The target was a ubiquitin-like domain-containing protein from an unclassified Paenibacillus.

Target sequence: MQSAIITFIINSGQTETVQDLEISLGITLKQLLVLLQTAYLLPEQHQFKCEFSATGEEWNSLEDGEMLSNVIFGDGSLIRIILI

Starting nanobody, numbered sequentially: QVQLVESGGGSVQAGGSLRLSCAASGYTFNIFLYAWFRQAPGKGDERVAVIFRSTGETNYADSVKGRFTISQDNAKNTVYLQMNSLKPEDTALYYCASLSLSSSGNLGANWGQGTQVTVSS

This is the structural model for those sequences.
């Protein structure tokens, strides 16, 4: 199974938390988010804006139905989750 | 680092039972949560059942409560899903997931490839 280490950034508007995750890439972003919510690492809040960056300098929208292997090809990418 | 392999899927008549297994291998140190998900054609992914490794606490989707049971054998790093009173609506690809603390100290999230369950009326 292909995996990568990514930087996962959770921004609530008042706080920002940063966590490195080692993840299997054969799944969608939504499946990852639901798993993190299950573990109380994301709130059960149902609205997120998700963004992806390869370097941290340019950010693009990421749909939760996106397969992670389509956008992540190695370690060091960032996913930013903005709580709405 | 962590590999998850599901087994036990197959075809069964409505009202029947199946037991799925998910074996974790590789760097399995500090797995703290297992979950089962399912994906059916034309529907989104559904979290079916969850178990927290240390407490044994479980949670189930409403659609499977009373029929499905998640359990674990931590000596074997294996989680199970006992599925009773199966319905055609339970037809899906079932896959397991785990959360762990990796050897590098990062949080690890892993999924298996899944095992197909088909329930005939």
């Amino acid at each position: 199974m292909q995996s990568a280490i990514i930087t996962f950034i959770i921004n609530s508007g008042q706080t920002e938390t940063v966590q490195d995750l080692e993840i299997s890439l054969g799944i969608t972003l939504k499946q990852l988010l639901v798993l993190l919510q299950t573990a109380y690492l994301l709130p059960e809040q149902h609205q997120f804006k998700c963004e992806f960056s390869a370097t941290g300098e340019e950010w693009n929208s990421l749909e939760d139905g996106e397969m992670l292997s389509n956008v992540i090809f190695g370690d060091g990418s960032l996913i930013r989750i903005i709580l709405i | 680092q962590v590999q998850l392999v599901e087994s036990g899927g197959g075809s069964v008549q409505a009202g029947g039972s199946l037991r799925l297994s998910c074996a974790a291998s590789g760097y399995t140190f500090n797995i703290f949560l297992y979950a089962w998900f399912r994906q059916a054609p034309g529907k989104g992914d559904e979290r079916v059942a969850v178990i927290f490794r240390s407490t044994g606490e479980t949670n189930y989707a409403d659609s499977v409560k009373g029929r499905f049971t998640i359990s674990q054998d931590n000596a074997k790093n294996t989680v199970y899903l006992q599925m009773n009173s199966l319905k055609p609506e339970d037809t899906a690809l079932y896959y397991c997931a785990s959360l762990s603390l990796s050897s590098s100290g990062n949080l690890g999230a892993n999924w298996g490839q899944g095992t197909q369950v088909t329930v005939s009326s």

All structures and binding effects described here were computed, and none was measured.

## Candidate 1: Asn110Arg

Asn110Arg, in the nanobody's CDR3, was computed to be neutral relative to the starting design, the initial baseline. Asn110 had hydrogen-bonded to target Ser24, whereas arginine lay against target Glu22, forming a salt bridge and a hydrogen bond to its backbone. Binder Gly105 gained a backbone hydrogen bond to target Gln19, and binder Leu33 lost contact with target Thr38. These gains and losses may have canceled.

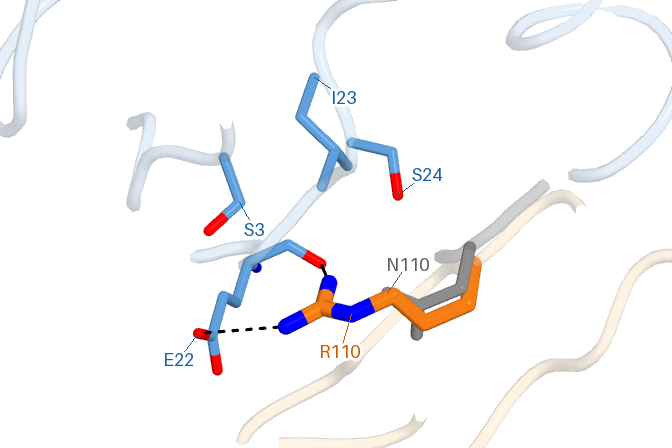
Asn110Arg near target Glu22 and Ser24, with the old side chain in gray, the new one in orange and target residues in blue. The close-ups each come from a single predicted structure, whose polar contacts are dashed; the discussion ignores those that don't recur across predictions.

## Candidate 2: Leu33Phe

With Leu33Phe in CDR1, expected binding stayed about the same. The ring kept leucine's contacts with target Thr38 and Ala39 and also reached Leu35 in that helix. Binder Ala97 and Leu99 lost their hold on Leu35, so the larger side chain apparently just redistributed the packing.

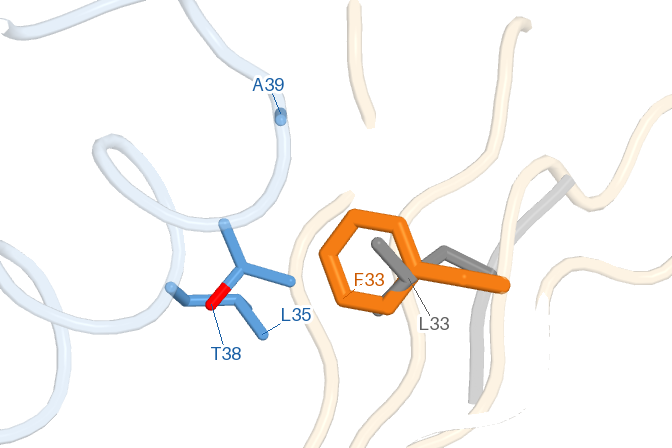
Leu33Phe with target Leu35, Thr38 and Ala39.

## Candidate 3: Leu107Pro

The CDR3 change Leu107Pro was computed to be highly unfavorable. Leu107 had rested on target Leu21 while its backbone hydrogen-bonded to those of target Asp20 and Glu22. The variant could not be placed reliably. Proline lacks an amide hydrogen, which probably disrupted this pairing with the target's strand.

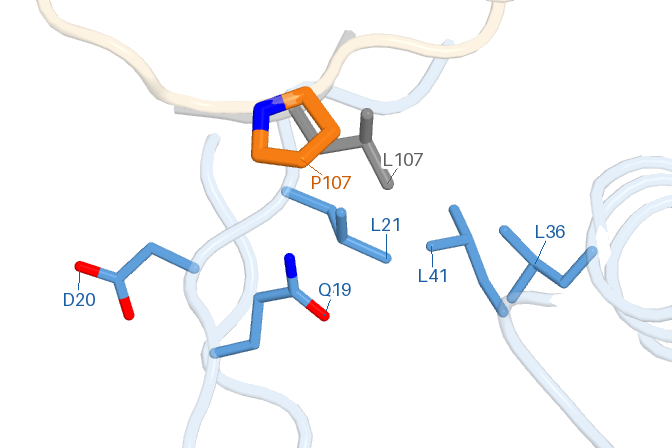
Leu107Pro near target Asp20 and Leu21.

## Candidate 4: Leu107Phe

Leu107Phe was expected to bind about as well as the baseline. Phenylalanine preserved the backbone pairing and extended the packing from target Leu21 to Gln19 and Leu41, and the Gly105 bond to target Gln19 appeared again. There was evidently room for a ring, but broader contact brought no clear benefit.

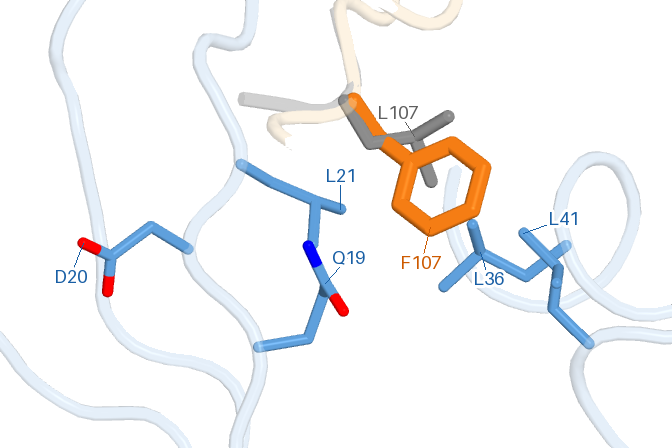
Leu107Phe with target Gln19, Leu21 and Leu41.

## Candidate 5: Ala109Leu

Ala109Leu, also in CDR3, was expected to be a weaker binder. Alanine had made backbone hydrogen bonds with target Glu22 and Ser24, and with leucine the binding arrangement became uncertain. A bulkier side chain may have kept the backbones from approaching closely.

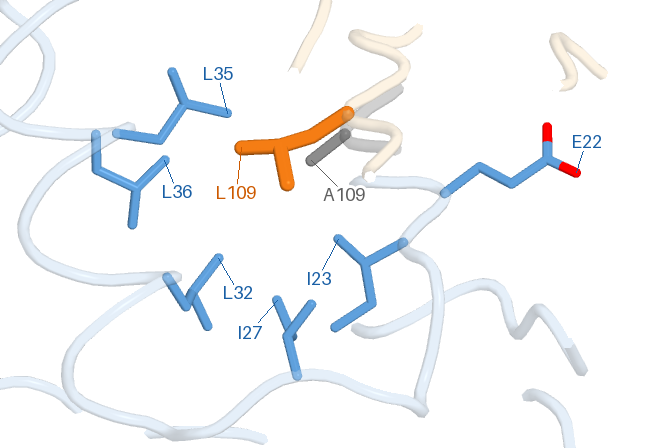
Ala109Leu near target Ile23, Leu32 and Leu35.

## Candidate 6: Ala109Ser

The computed effect of Ala109Ser was strongly unfavorable, and no dependable complex emerged. Serine is scarcely larger than alanine, so bulk alone could not account for this position's sensitivity. The pairing with target Glu22 and Ser24 may have buried the side chain in nonpolar surroundings, where a hydroxyl would lack a partner.

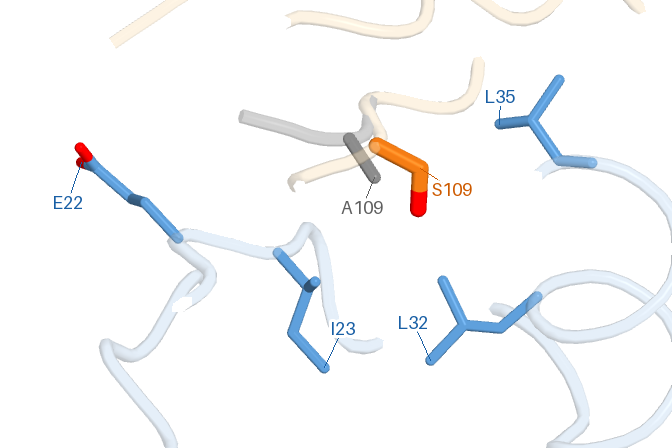
Ala109Ser laid onto the earlier design's pose, near target Ile23, Leu32 and Leu35.

## Candidate 7: Asn106Pro

Asn106Pro in CDR3 was computed to make little difference. Asparagine had packed only against target Asp20, while proline also met Ile5, Leu21 and Glu22. The loop accepted proline here, plausibly because position 106, unlike 107, made no backbone hydrogen bonds to the target.

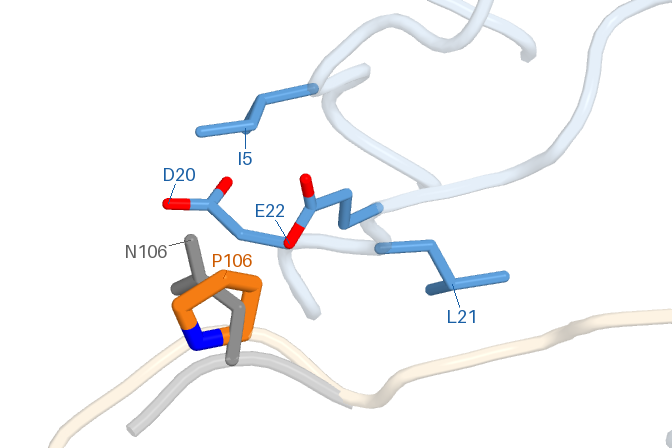
Asn106Pro with target Ile5, Asp20, Leu21 and Glu22.

## Candidate 8: Asn110Ser

For Asn110Ser, expected binding was essentially unchanged. The shorter serine only grazed target Ser24, giving up asparagine's hydrogen bond. Binder Gly105 bonded to target Gln19, while framework Asp45 stopped packing against target Gln31. The side-chain bond to Ser24 seemed dispensable.

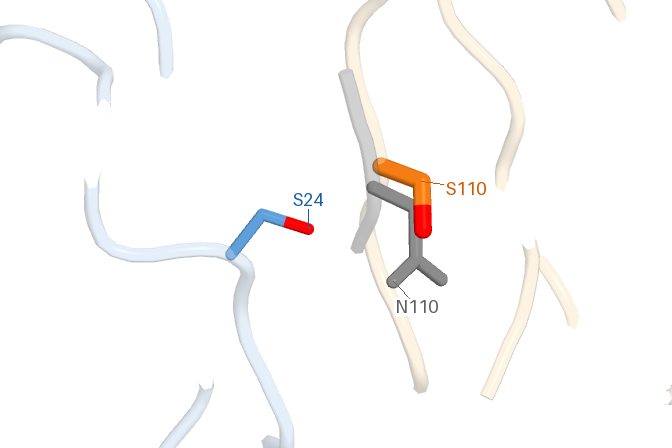
Asn110Ser beside target Ser24.

## Candidate 9: Asn106Asp

Asn106Asp was computed to be neither favorable nor unfavorable. Packing against target Asp20 dwindled to a slight touch, as might happen between like charges, and Gly105 again bonded to target Gln19. The original asparagine had probably contributed little.

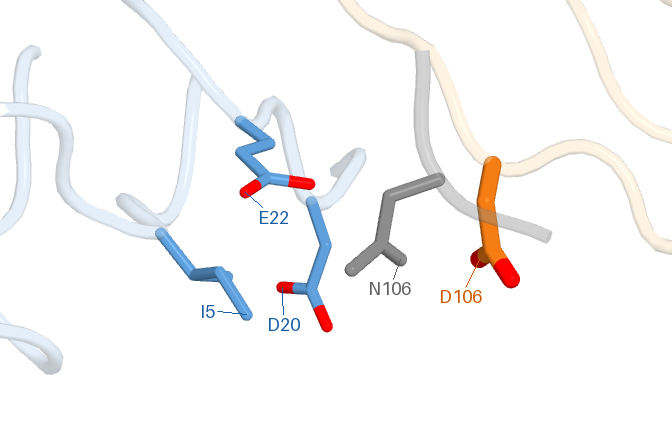
Asn106Asp near target Asp20 and Glu22.

## Candidate 10: Ala109Met

Ala109Met gave a design expected to bind more weakly. Alanine's backbone pairing with target Glu22 and Ser24 gave way to an unreliable model. Methionine is nonpolar and flexible, yet like leucine it was presumably too large for the space.

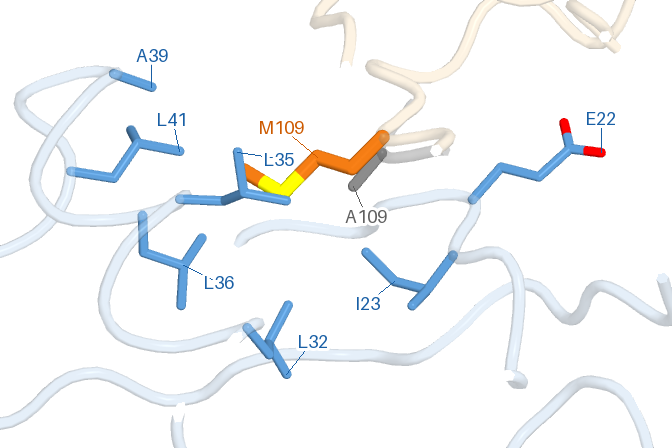
Ala109Met near target Ile23, Leu32 and Leu35.

## Candidate 11: Gly108Pro

A much weaker binder was expected from Gly108Pro in CDR3. Glycine had made only marginal contact with target Glu22, but it lay between the residues that paired with the target's backbone. Proline left the docking unresolved, perhaps because its ring prevented the loop from taking the shape that pairing required.

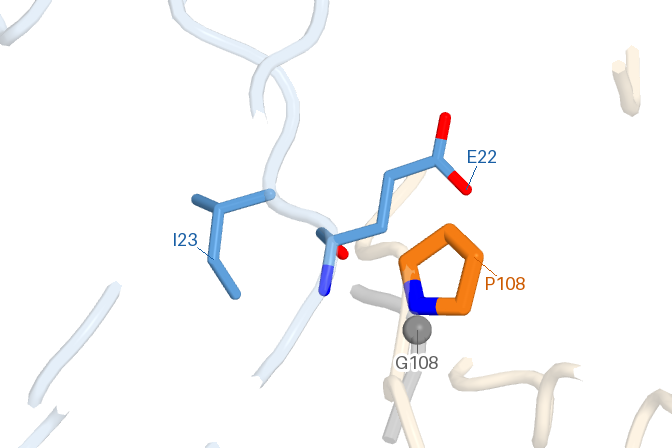
Gly108Pro near target Glu22 and Ile23.

## Candidate 12: Ala109Trp

Ala109Trp was computed to be very unfavorable, with no trustworthy placement on the target. The indole probably could not fit where alanine had paired with target Glu22 and Ser24. Together, the changes at 109 suggested a need for a side chain both small and nonpolar.

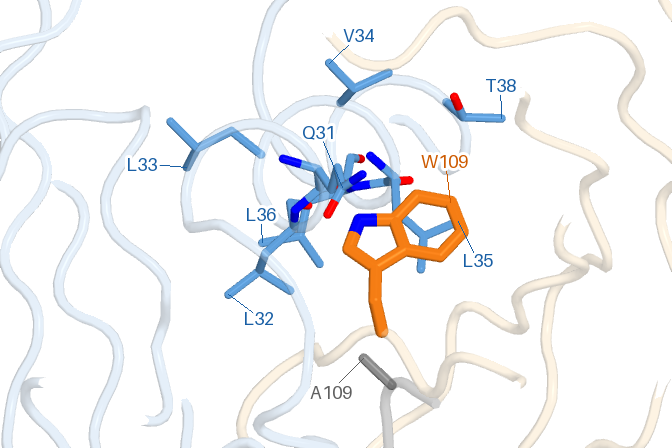
Ala109Trp laid onto the earlier design's pose, near target Leu32, Leu35 and Leu36.

## Candidate 13: Ala97Phe

With Ala97Phe, at the base of CDR3, the nanobody was expected to be a far weaker binder. Alanine had sat against target Leu35, as had binder Phe37, Leu99 and Trp111. The variant yielded no reliable complex, and the ring may have overfilled an already crowded hydrophobic cluster.

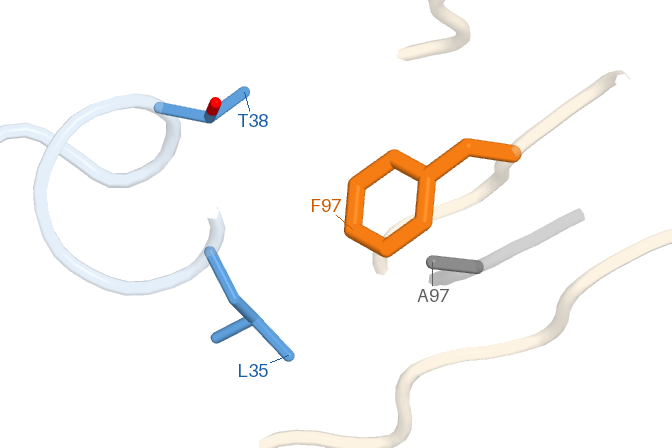
Ala97Phe near target Leu35 and Thr38.

## Candidate 14: Leu107Asn

Leu107Asn left computed binding roughly level with the baseline. Asparagine lost the packing on target Leu21 and the backbone bond to Asp20, but kept the one to Glu22. Set beside the proline result, this suggested that retaining some backbone pairing mattered more than leucine's side chain.

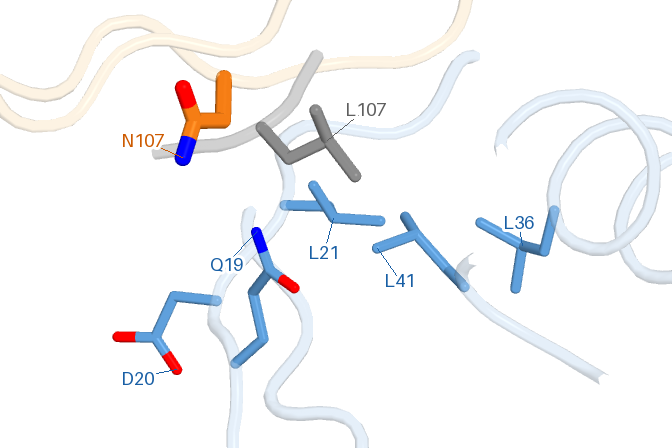
Leu107Asn near target Asp20 and Leu21.

## Candidate 15: Leu107Ile

Leu107Ile was expected to be a stronger binder and became the baseline. Isoleucine packed against target Gln19 and Leu41 as well as Leu21, and kept the backbone bond to Glu22, though not to Asp20. Phenylalanine had reached the same residues without a gain, so contacts alone did not explain the result. Isoleucine's beta-branched side chain favors an extended backbone, which may have suited the strand pairing.

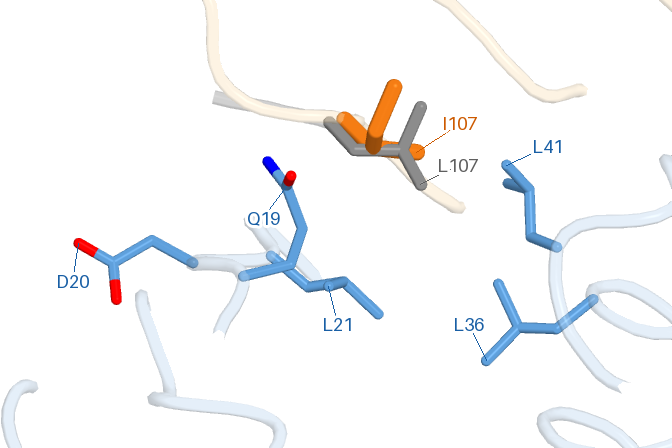
Leu107Ile with target Gln19, Leu21 and Leu41.

## Candidate 16: Ser104His

Added to the Leu107Ile baseline, Ser104His was computed to be neutral and was not kept. Neither serine nor histidine at this CDR3 position made lasting contact with the target, which probably explained the indifference.

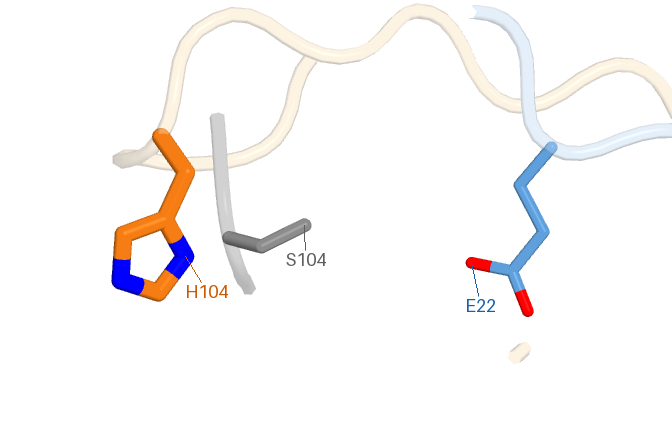
Ser104His with target Glu22.

## Candidate 17: Asn106Ile

On the same baseline, Asn106Ile was computed to be highly favorable and was carried forward. Packing spread from target Asp20 to Leu21 and Glu22, while framework Arg47 lost contact with target Val34. Proline had also touched these strand residues without benefit, although before Leu107Ile was present. Isoleucine may have combined nonpolar coverage with a strand preference that proline, asparagine and aspartate lack.

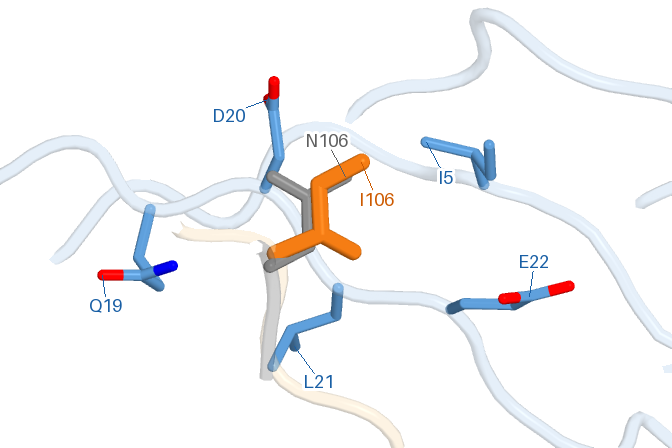
Asn106Ile with target Asp20, Leu21 and Glu22.

## Candidate 18: Asn110Tyr

Asn110Tyr, added to Asn106Ile/Leu107Ile, was expected to strengthen binding and was kept. Tyrosine exchanged the hydrogen bond to target Ser24 for packing and a hydrogen bond with Glu22, and neighboring binder Trp111 gained a backbone bond to Ser24. Arginine had engaged Glu22 on the starting design without a gain, so the benefit may have come from the ring's fit, the added Trp111 bond or the altered loop.

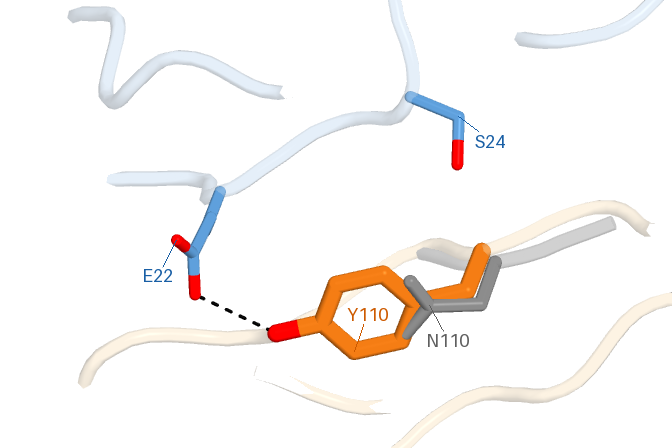
Asn110Tyr with target Glu22 and Ser24.

## The resulting design

The best design overall was Asn106Ile/Leu107Ile/Asn110Tyr. It had a confidently modeled interface and was expected to be a much stronger binder than the starting nanobody.

Final sequence: QVQLVESGGGSVQAGGSLRLSCAASGYTFNIFLYAWFRQAPGKGDERVAVIFRSTGETNYADSVKGRFTISQDNAKNTVYLQMNSLKPEDTALYYCASLSLSSSGIIGAYWGQGTQVTVSS

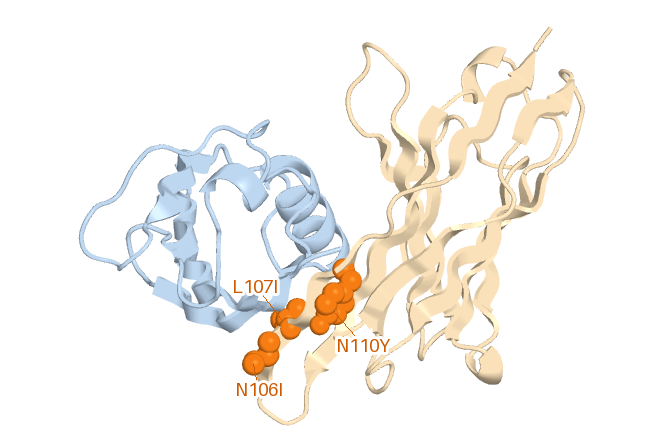
The whole final complex, with the target in pale blue, the binder in pale orange and the side chains that differ from the start as orange spheres.

## What the target wants from a binder

The predictions favored a CDR3 running alongside the target strand from Gln19 to Ser24, held by backbone hydrogen bonds from binder Gly105, Ile107, Ala109 and Trp111. Along this stretch they preferred isoleucine at 106, over target Asp20 to Glu22, and at 107, against target Gln19, Leu21 and Leu41. At 110 they favored tyrosine, which both covered and hydrogen-bonded to target Glu22.

The target's helix carried most of the remaining modeled interface. Binder Phe37, Ala97, Leu99 and Trp111 surrounded target Leu35, Leu33 and Val50 met target Thr38, and Phe52 met the nearby target Tyr40. Binder Asp45 and Tyr95 hydrogen-bonded to target Gln31, while Arg47 bonded to target Thr38 and formed a salt bridge with Glu44. Of these binder positions, only 33 and 97 were varied.

The predictions argued for keeping alanine at 97 and 109, and against proline at 107 or 108, a bulky ring at 97, and larger or polar side chains at 109. Extra contacts or a new salt bridge did not by themselves improve computed binding. The predicted gains came from side chains that added packing while leaving CDR3 paired with the target's strand.